# Minibinder variants against a HicA family toxin

The target was a bacterial HicA family toxin from a type II toxin-antitoxin system. Its binding site spanned several strands, a helix and nearby loops, combining a small hydrophobic patch with arginines, histidines and other polar groups.

Target sequence: MRVLSGKAVCQILKRHGFVQIRQRGSHVIMQKKSSNSTITVPVPNHSELKIGTLRSIIRQCGIAKAEFD

Starting minibinder, 77 residues: MTERERRQRRVARIARQLRAGAEAYPDPGKANQAHLKLDQVEFGGLDLDDQEDLLAFIRDWYAENIPEVHARVMAAQ

The two are predicted to dock like this:
Amino acid sequence: MRVLSGKAVCQILKRHGFVQIRQRGSHVIMQKKSSNSTITVPVPNHSELKIGTLRSIIRQCGIAKAEFD
Amino acid sequence: MTERERRQRRVARIARQLRAGAEAYPDPGKANQAHLKLDQVEFGGLDLDDQEDLLAFIRDWYAENIPEVHARVMAAQ
């Protein structure tokens, strides 16, 4: 798993149907609405995300881990 | 006790209260989403300012998605 910025993560999320709905302090709030669910994922606006943060984002967003390699 | 230590203890206390509420919440999808967000606070490697910002977002998320837990945690403050 490579080092990713918050911007890079947000671009991956955008390709998978997420949109930025707001920024709350140090976090960009990304959201994907589907017919039966809404997933909201906070992404730190940092140049380098810690591995624990990236793992949590991947678990929250439902996108395959391979998309973040 | 320093101001930083007081802030750290508050973050831990609120996160613990929110997690306890999620653990008891009957909708397992919502509960799982809550646990994953709280994991980002506790295990994400964030500094204190970022933990506080994230926790503020999580409380807003609770207000919208599991408001009965939000109400209980706010009443306990």

All structures and binding effects described here were computed, not measured.

At the start, the binder's second helix lay against target Thr40, Pro42, Ser56, Arg59 and Gln60, and the following loop met target Thr53. Its third helix covered target Arg24, Ser26, His27, Ile29, Thr40, Pro42 and His46. Each design was compared with the working design, meaning the best one up to that point.

## 1. Lys37Asn

Lys37, in the binder's second helix, hydrogen bonded to the backbone of target Thr40. With asparagine in its place, the design came out far behind in the prediction. No reliable binding arrangement emerged, perhaps because the shorter side chain could not reach that backbone. Lysine stayed.

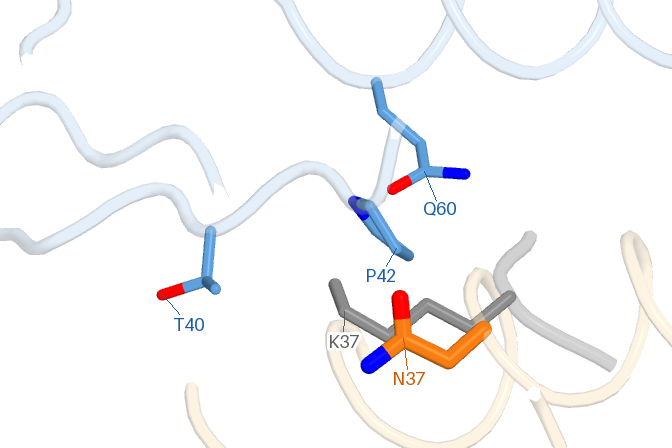
Lys37Asn is shown with the old side chain in gray, the new one in orange, and target Thr40, Pro42 and Gln60 in blue. Here and below, any dashes link polar atoms that lie close in one sampled model; the description keeps to bonds found in a majority of the models.

## 2. Trp61Asn

This change replaced Trp61 of the binder's third helix, which only grazed target Thr40. Predicted binding was greatly reduced, and the change was dropped. The variant could not be placed on the target with confidence. So slight a contact hardly explained the loss, although the large ring may have supported the binder's own packing.

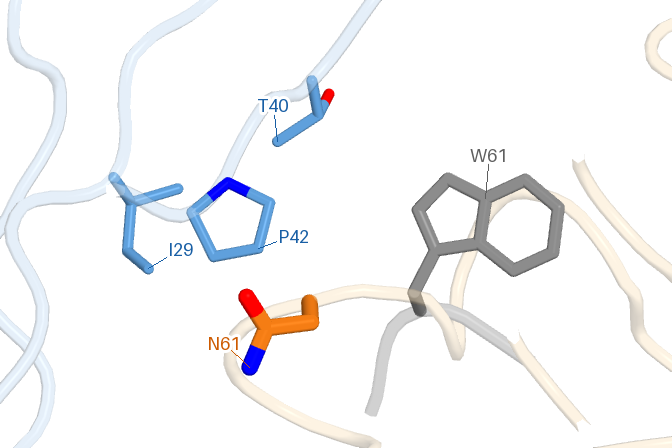
Trp61Asn is overlaid on the earlier design's pose, beside target Ile29, Thr40 and Pro42.

## 3. Asp60Ser

Serine replaced binder Asp60, a third-helix residue that formed a salt bridge with target Arg24. The design fell far behind in the prediction and was set aside. Its position on the target was uncertain. Serine is polar but uncharged, which suggested that the charge pairing had helped to anchor this helix.

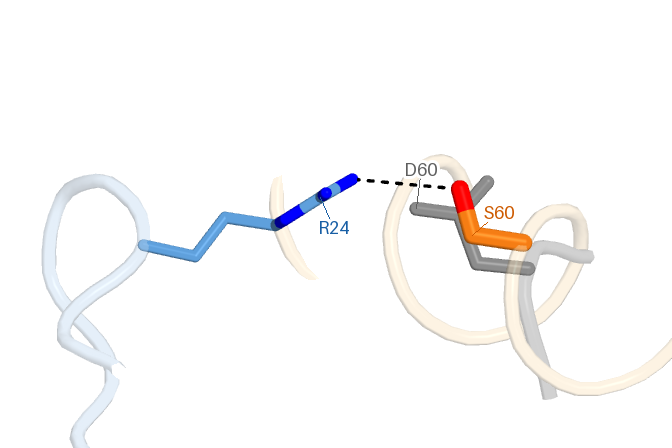
Asp60Ser is shown with target Arg24.

## 4. Phe57Gln

Binder Phe57, in the third helix, rested against target Arg24, Ile29, Thr40 and Pro42. Changing it to glutamine sharply reduced predicted binding. No dependable model of the complex resulted. A polar amide was probably a poor match for the nonpolar surface of target Ile29 and Pro42, and the change was not kept.

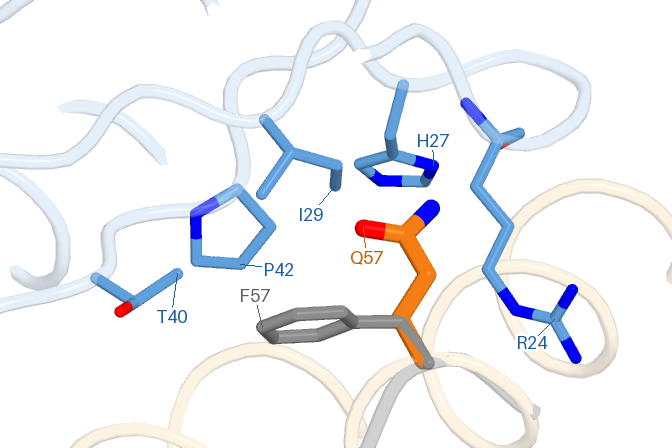
Phe57Gln is overlaid on the earlier pose, among target Arg24, His27, Ile29, Thr40 and Pro42.

## 5. Asp50Leu

Near the beginning of the binder's third helix, Asp50 hydrogen bonded to target Ser26 and His46. The leucine variant came out far behind in the prediction and was discarded. It had no convincing placement, plausibly because a hydrocarbon side chain could offer no hydrogen bonds to those two polar loop residues.

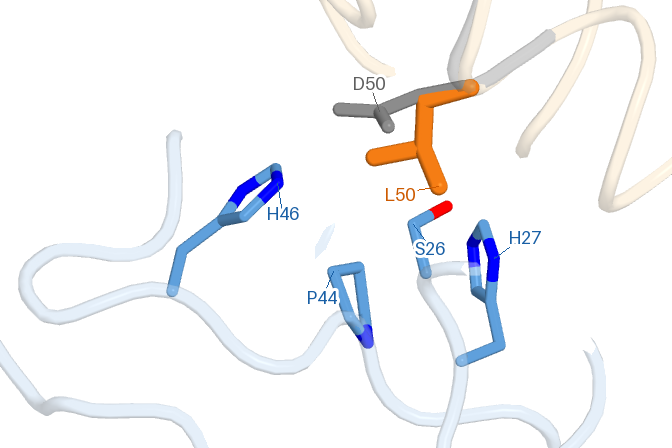
Asp50Leu is laid onto the earlier pose, with target Ser26, His27, Pro44 and His46.

## 6. Asp50His

The same binder aspartate, the partner of target Ser26 and His46, was changed to histidine. Predicted binding was essentially unchanged. The new ring kept a hydrogen bond to target His46 and lay against Ser26, His27 and His46. That packing may have offset the lost bond to Ser26, and a negative charge appeared dispensable here. The starting sequence remained the working design.

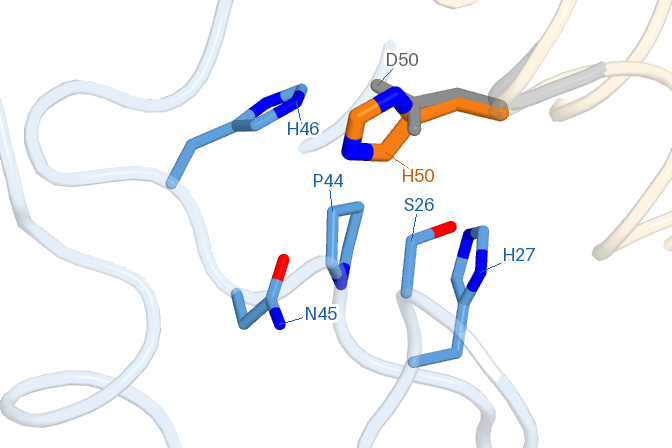
Asp50His is shown with target Ser26, His27, Pro44, Asn45 and His46.

## 7. Leu36Thr

Leu36, in the binder's second helix, leaned on target Arg59 and Gln60 while its backbone hydrogen bonded to target Ser56. Threonine here left predicted binding much reduced. The backbone bond survived, but both packing contacts disappeared. Leucine's longer nonpolar side chain probably covered the carbon portions of those target residues better, and it was retained.

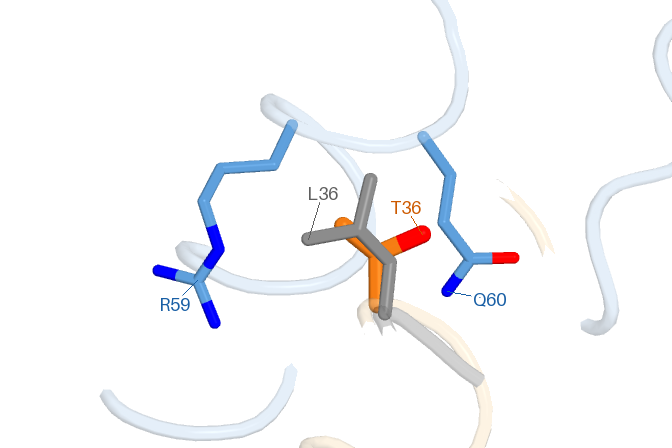
Leu36Thr is shown beside target Arg59 and Gln60.

## 8. Asp60Pro

Proline was put in place of binder Asp60, the salt-bridge partner of target Arg24. In the prediction, this design finished far behind the working design and was dropped. Its binding geometry was unresolved. Proline removed the charge, as serine had, and may also have distorted the helix because it lacks a backbone amide hydrogen.

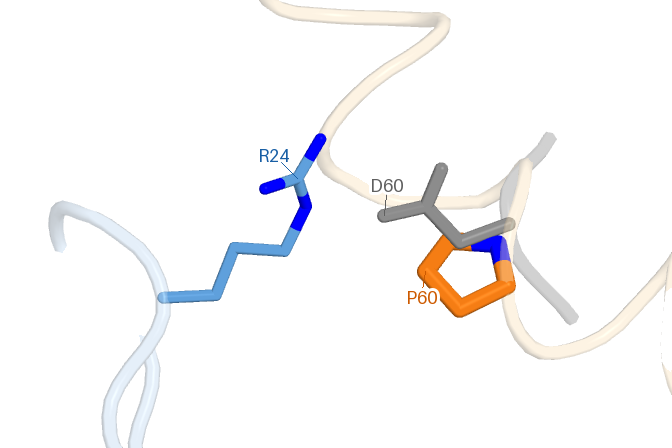
Asp60Pro is superimposed on the earlier pose, with target Arg24.

## 9. Asn32Arg

Binder Asn32, in the second helix, had no consistent contact with the target. Changing it to arginine improved predicted binding, and this became the working design. The new side chain sat near target Arg59, where two positive charges would ordinarily repel, so the contacts did not explain the gain. One possibility was that arginine, which favors helices more than asparagine does, steadied the binder.

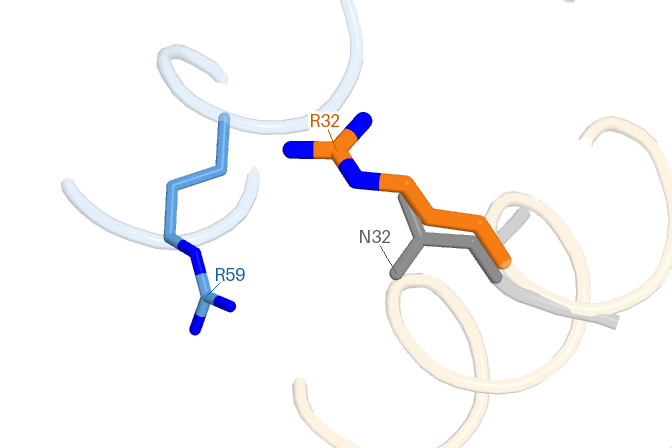
Asn32Arg is shown with target Arg59.

## 10. Asp60Leu

With Arg32 now in the binder, leucine replaced the Asp60 that paired with target Arg24. The design came out behind in the prediction. The binder adopted a different pose, with Leu60 against target Pro42. As with serine and proline, losing the salt bridge may have loosened the original arrangement, and the new nonpolar contact apparently did not compensate. Aspartate was kept.

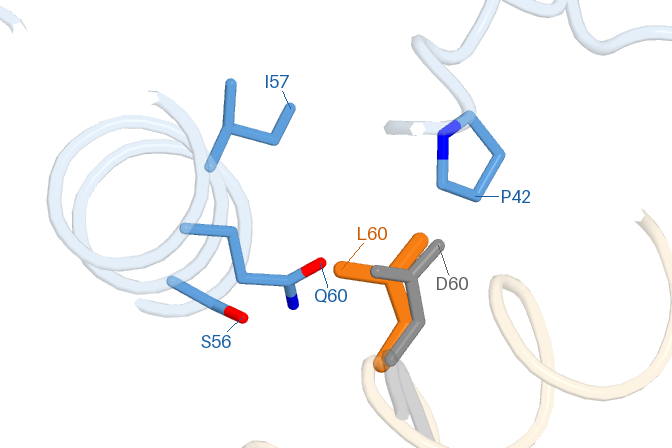
Asp60Leu is shown with the old binder laid onto the new pose, near target Pro42, Ser56, Ile57 and Gln60.

## 11. Asp50Asn

This design exchanged binder Asp50, hydrogen bonded to target Ser26 and His46, for the similarly sized but neutral asparagine. Predicted binding was severely reduced, and the working design stood. The complex could not be modelled with confidence. Polarity alone seemed insufficient: asparagine may have lacked both the strong hydrogen bond acceptance of aspartate and the compensating ring packing of histidine.

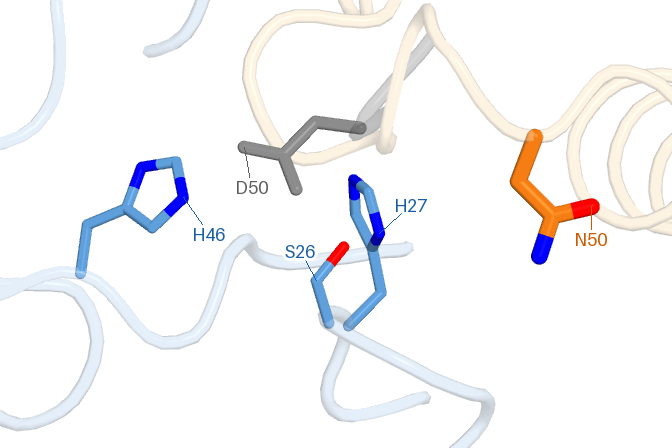
Asp50Asn is overlaid on the earlier pose, beside target Ser26, His27 and His46.

## 12. Gly45Glu

Gly45, in the loop between the binder's second and third helices, lightly brushed target Lys50. Glutamate at this position put the design far behind in the prediction. Glu45 found no lasting partner, and neighboring binder Gly44 lost both of its backbone hydrogen bonds to target Thr53, although binder Asp53 gained contact with target Gly25. Glycine probably allowed a loop shape that glutamate could not easily adopt, and it stayed.

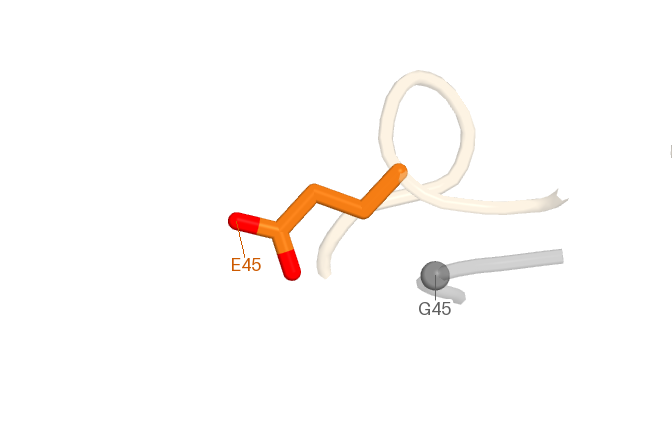
Gly45Glu is shown with the old binder laid onto the new pose and no target residue close enough to draw.

## 13. Gln33Arg

Arginine replaced Gln33 of the binder's second helix, which had only marginal contact with target Ile39 and Thr40. Predicted binding was reduced, so the change was not carried forward. Arg33 did form a hydrogen bond to the backbone of target Thr38, leaving the loss unexplained by the contacts. Its added bulk or charge may have cost more than that bond supplied.

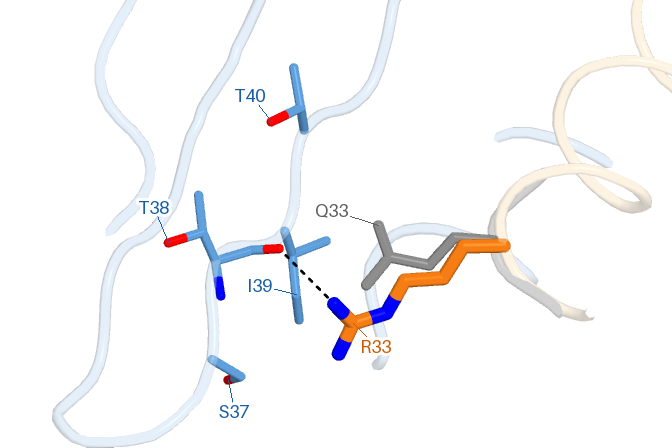
Gln33Arg is shown alongside target Ser37, Thr38, Ile39 and Thr40.

## 14. Phe57Val

Binder Phe57, whose ring covered target Arg24, Ile29, Thr40 and Pro42, was changed to valine. This design came out ahead in the prediction and became the working design, carrying Asn32Arg + Phe57Val.

Valine kept the contacts with target Arg24, Ile29 and Pro42. It no longer reached Thr40, but binder Lys37 and Trp61 now settled against that residue, and binder Asp39 gained a salt bridge with target Arg59. A smaller side chain may have let the surrounding residues approach more closely while preserving the nonpolar character that glutamine had lacked.

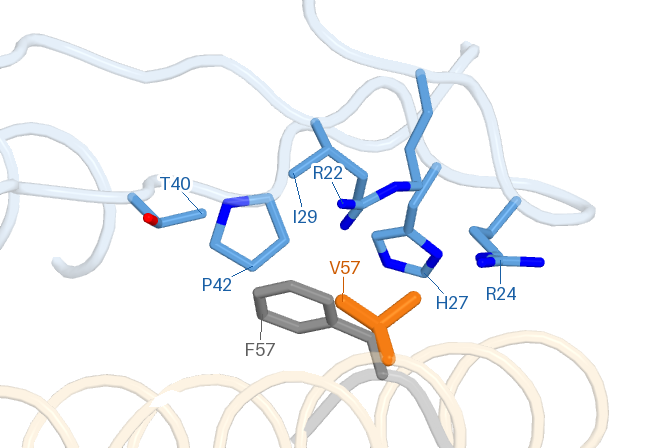
Phe57Val is shown among target Arg22, Arg24, His27, Ile29, Thr40 and Pro42.

## 15. Asp53Thr

Asp53, in the binder's third helix, hydrogen bonded to both the backbone and the side chain of target Ser26. Replacing it with threonine greatly reduced predicted binding. No trustworthy pose was obtained. A single hydroxyl probably could not reproduce the two-point grip of the carboxylate, and aspartate remained.

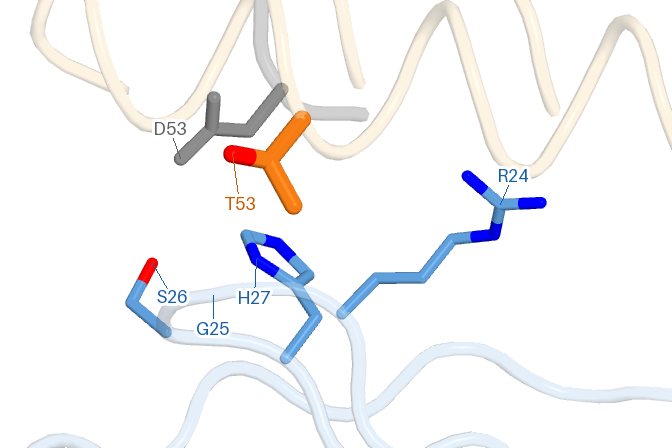
Asp53Thr is shown with target Arg24, Gly25, Ser26 and His27.

## 16. Asp53Tyr

Tyrosine was tried in place of the same binder Asp53, with its pair of bonds to target Ser26. The prediction placed this design far behind, and it was not kept. Its docking was too uncertain to interpret. Since threonine and tyrosine differ so much in size, the missing carboxylate was the simplest shared explanation.

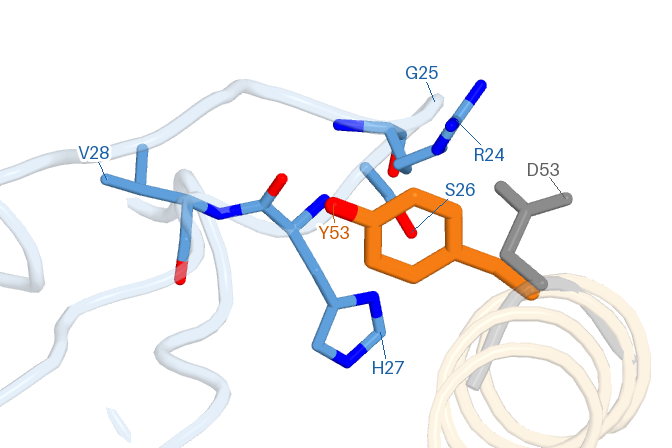
Asp53Tyr is laid onto the earlier pose, near target Arg24, Gly25, Ser26, His27 and Val28.

## 17. Val41Leu

Binder Val41, in the second helix, made no persistent contact with the target and was changed to leucine. Predicted binding was improved, and the change joined the working design. Leu41 had no regular target partner either, so the contacts offered no explanation. Leucine may have improved the binder's internal packing or suited the helix better than the beta-branched valine.

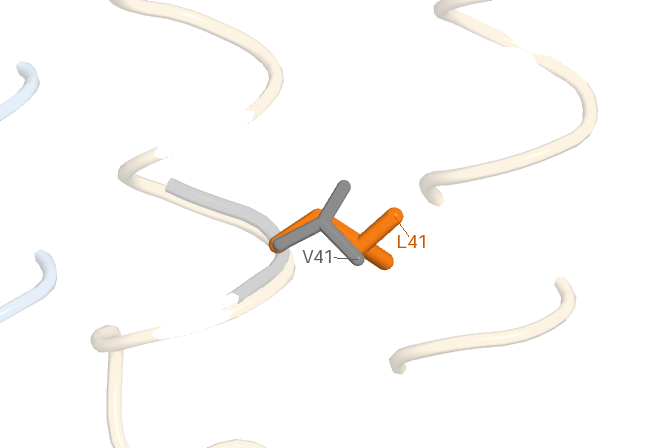
Val41Leu is shown with no target residue near enough to draw.

## 18. Lys37Asn

In the working design, binder Lys37 now lay against target Thr40 and Pro42 and hydrogen bonded to target Gln60 as well as the Thr40 backbone. Changing it to asparagine in this setting left the design far behind in the prediction.

Asn37 only skimmed those three residues, and binder Gln40 lost its hydrogen bond to target Gln60. Binder Gln33 picked up a bond to the target's Thr40 backbone, and binder Asp50 gained packing with target His46, but these apparently did not compensate. As in design 1, lysine's reach seemed to matter, and it was retained.

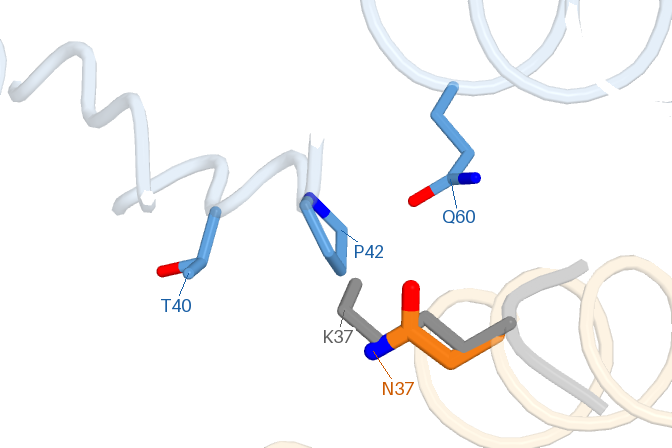
Lys37Asn is shown beside target Thr40, Pro42 and Gln60.

## The best design

The best design overall was design 17, Asn32Arg + Val41Leu + Phe57Val. It came out far ahead of the start in the prediction, and its interface was modelled with confidence.

Final sequence: MTERERRQRRVARIARQLRAGAEAYPDPGKARQAHLKLDQLEFGGLDLDDQEDLLAVIRDWYAENIPEVHARVMAAQ

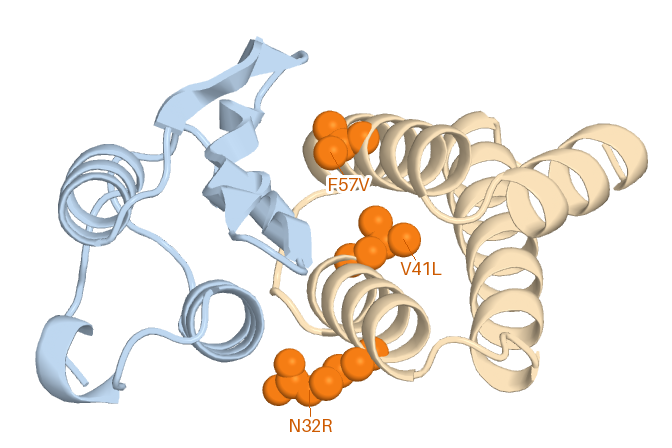
The whole final complex is shown with the target in pale blue, the binder in pale orange, and the side chains of Asn32Arg + Val41Leu + Phe57Val as orange spheres.

## What the target wants from a binder

Along the binder's third helix, the predictions favored a nonpolar center flanked by polar anchors. Leu54 and Val57 covered the patch around target His27, Ile29 and Pro42, with compact valine preferred to phenylalanine at 57, and bulky Trp61 rested on target Thr40. On one side, binder Asp53 gripped target Ser26, and position 50 accepted aspartate or histidine opposite target His46. On the other, binder Asp60 paired with target Arg24. Binder Glu64 also paired with target Arg22, though it was never varied.

Along the second helix, the predictions favored side chains with reach: Leu36 against target Arg59 and Gln60, and Lys37 extending to target Thr40, Pro42 and Gln60. Binder Gln33 and the untested Gln40 bonded to the target backbone at Thr38 and Pro42, respectively. In the binder's loop, Gly45 appeared to help Gly44 meet target Thr53. Binder Arg32 and Leu41 were also preferred, possibly for their effects on the fold.

The predictions disfavored shortening binder residues 36, 37 or 61, placing arginine at 33 or glutamate at 45, and putting a polar amide at 57. They also went against leucine or asparagine at 50, and against every tested replacement of the carboxylates at 53 and 60.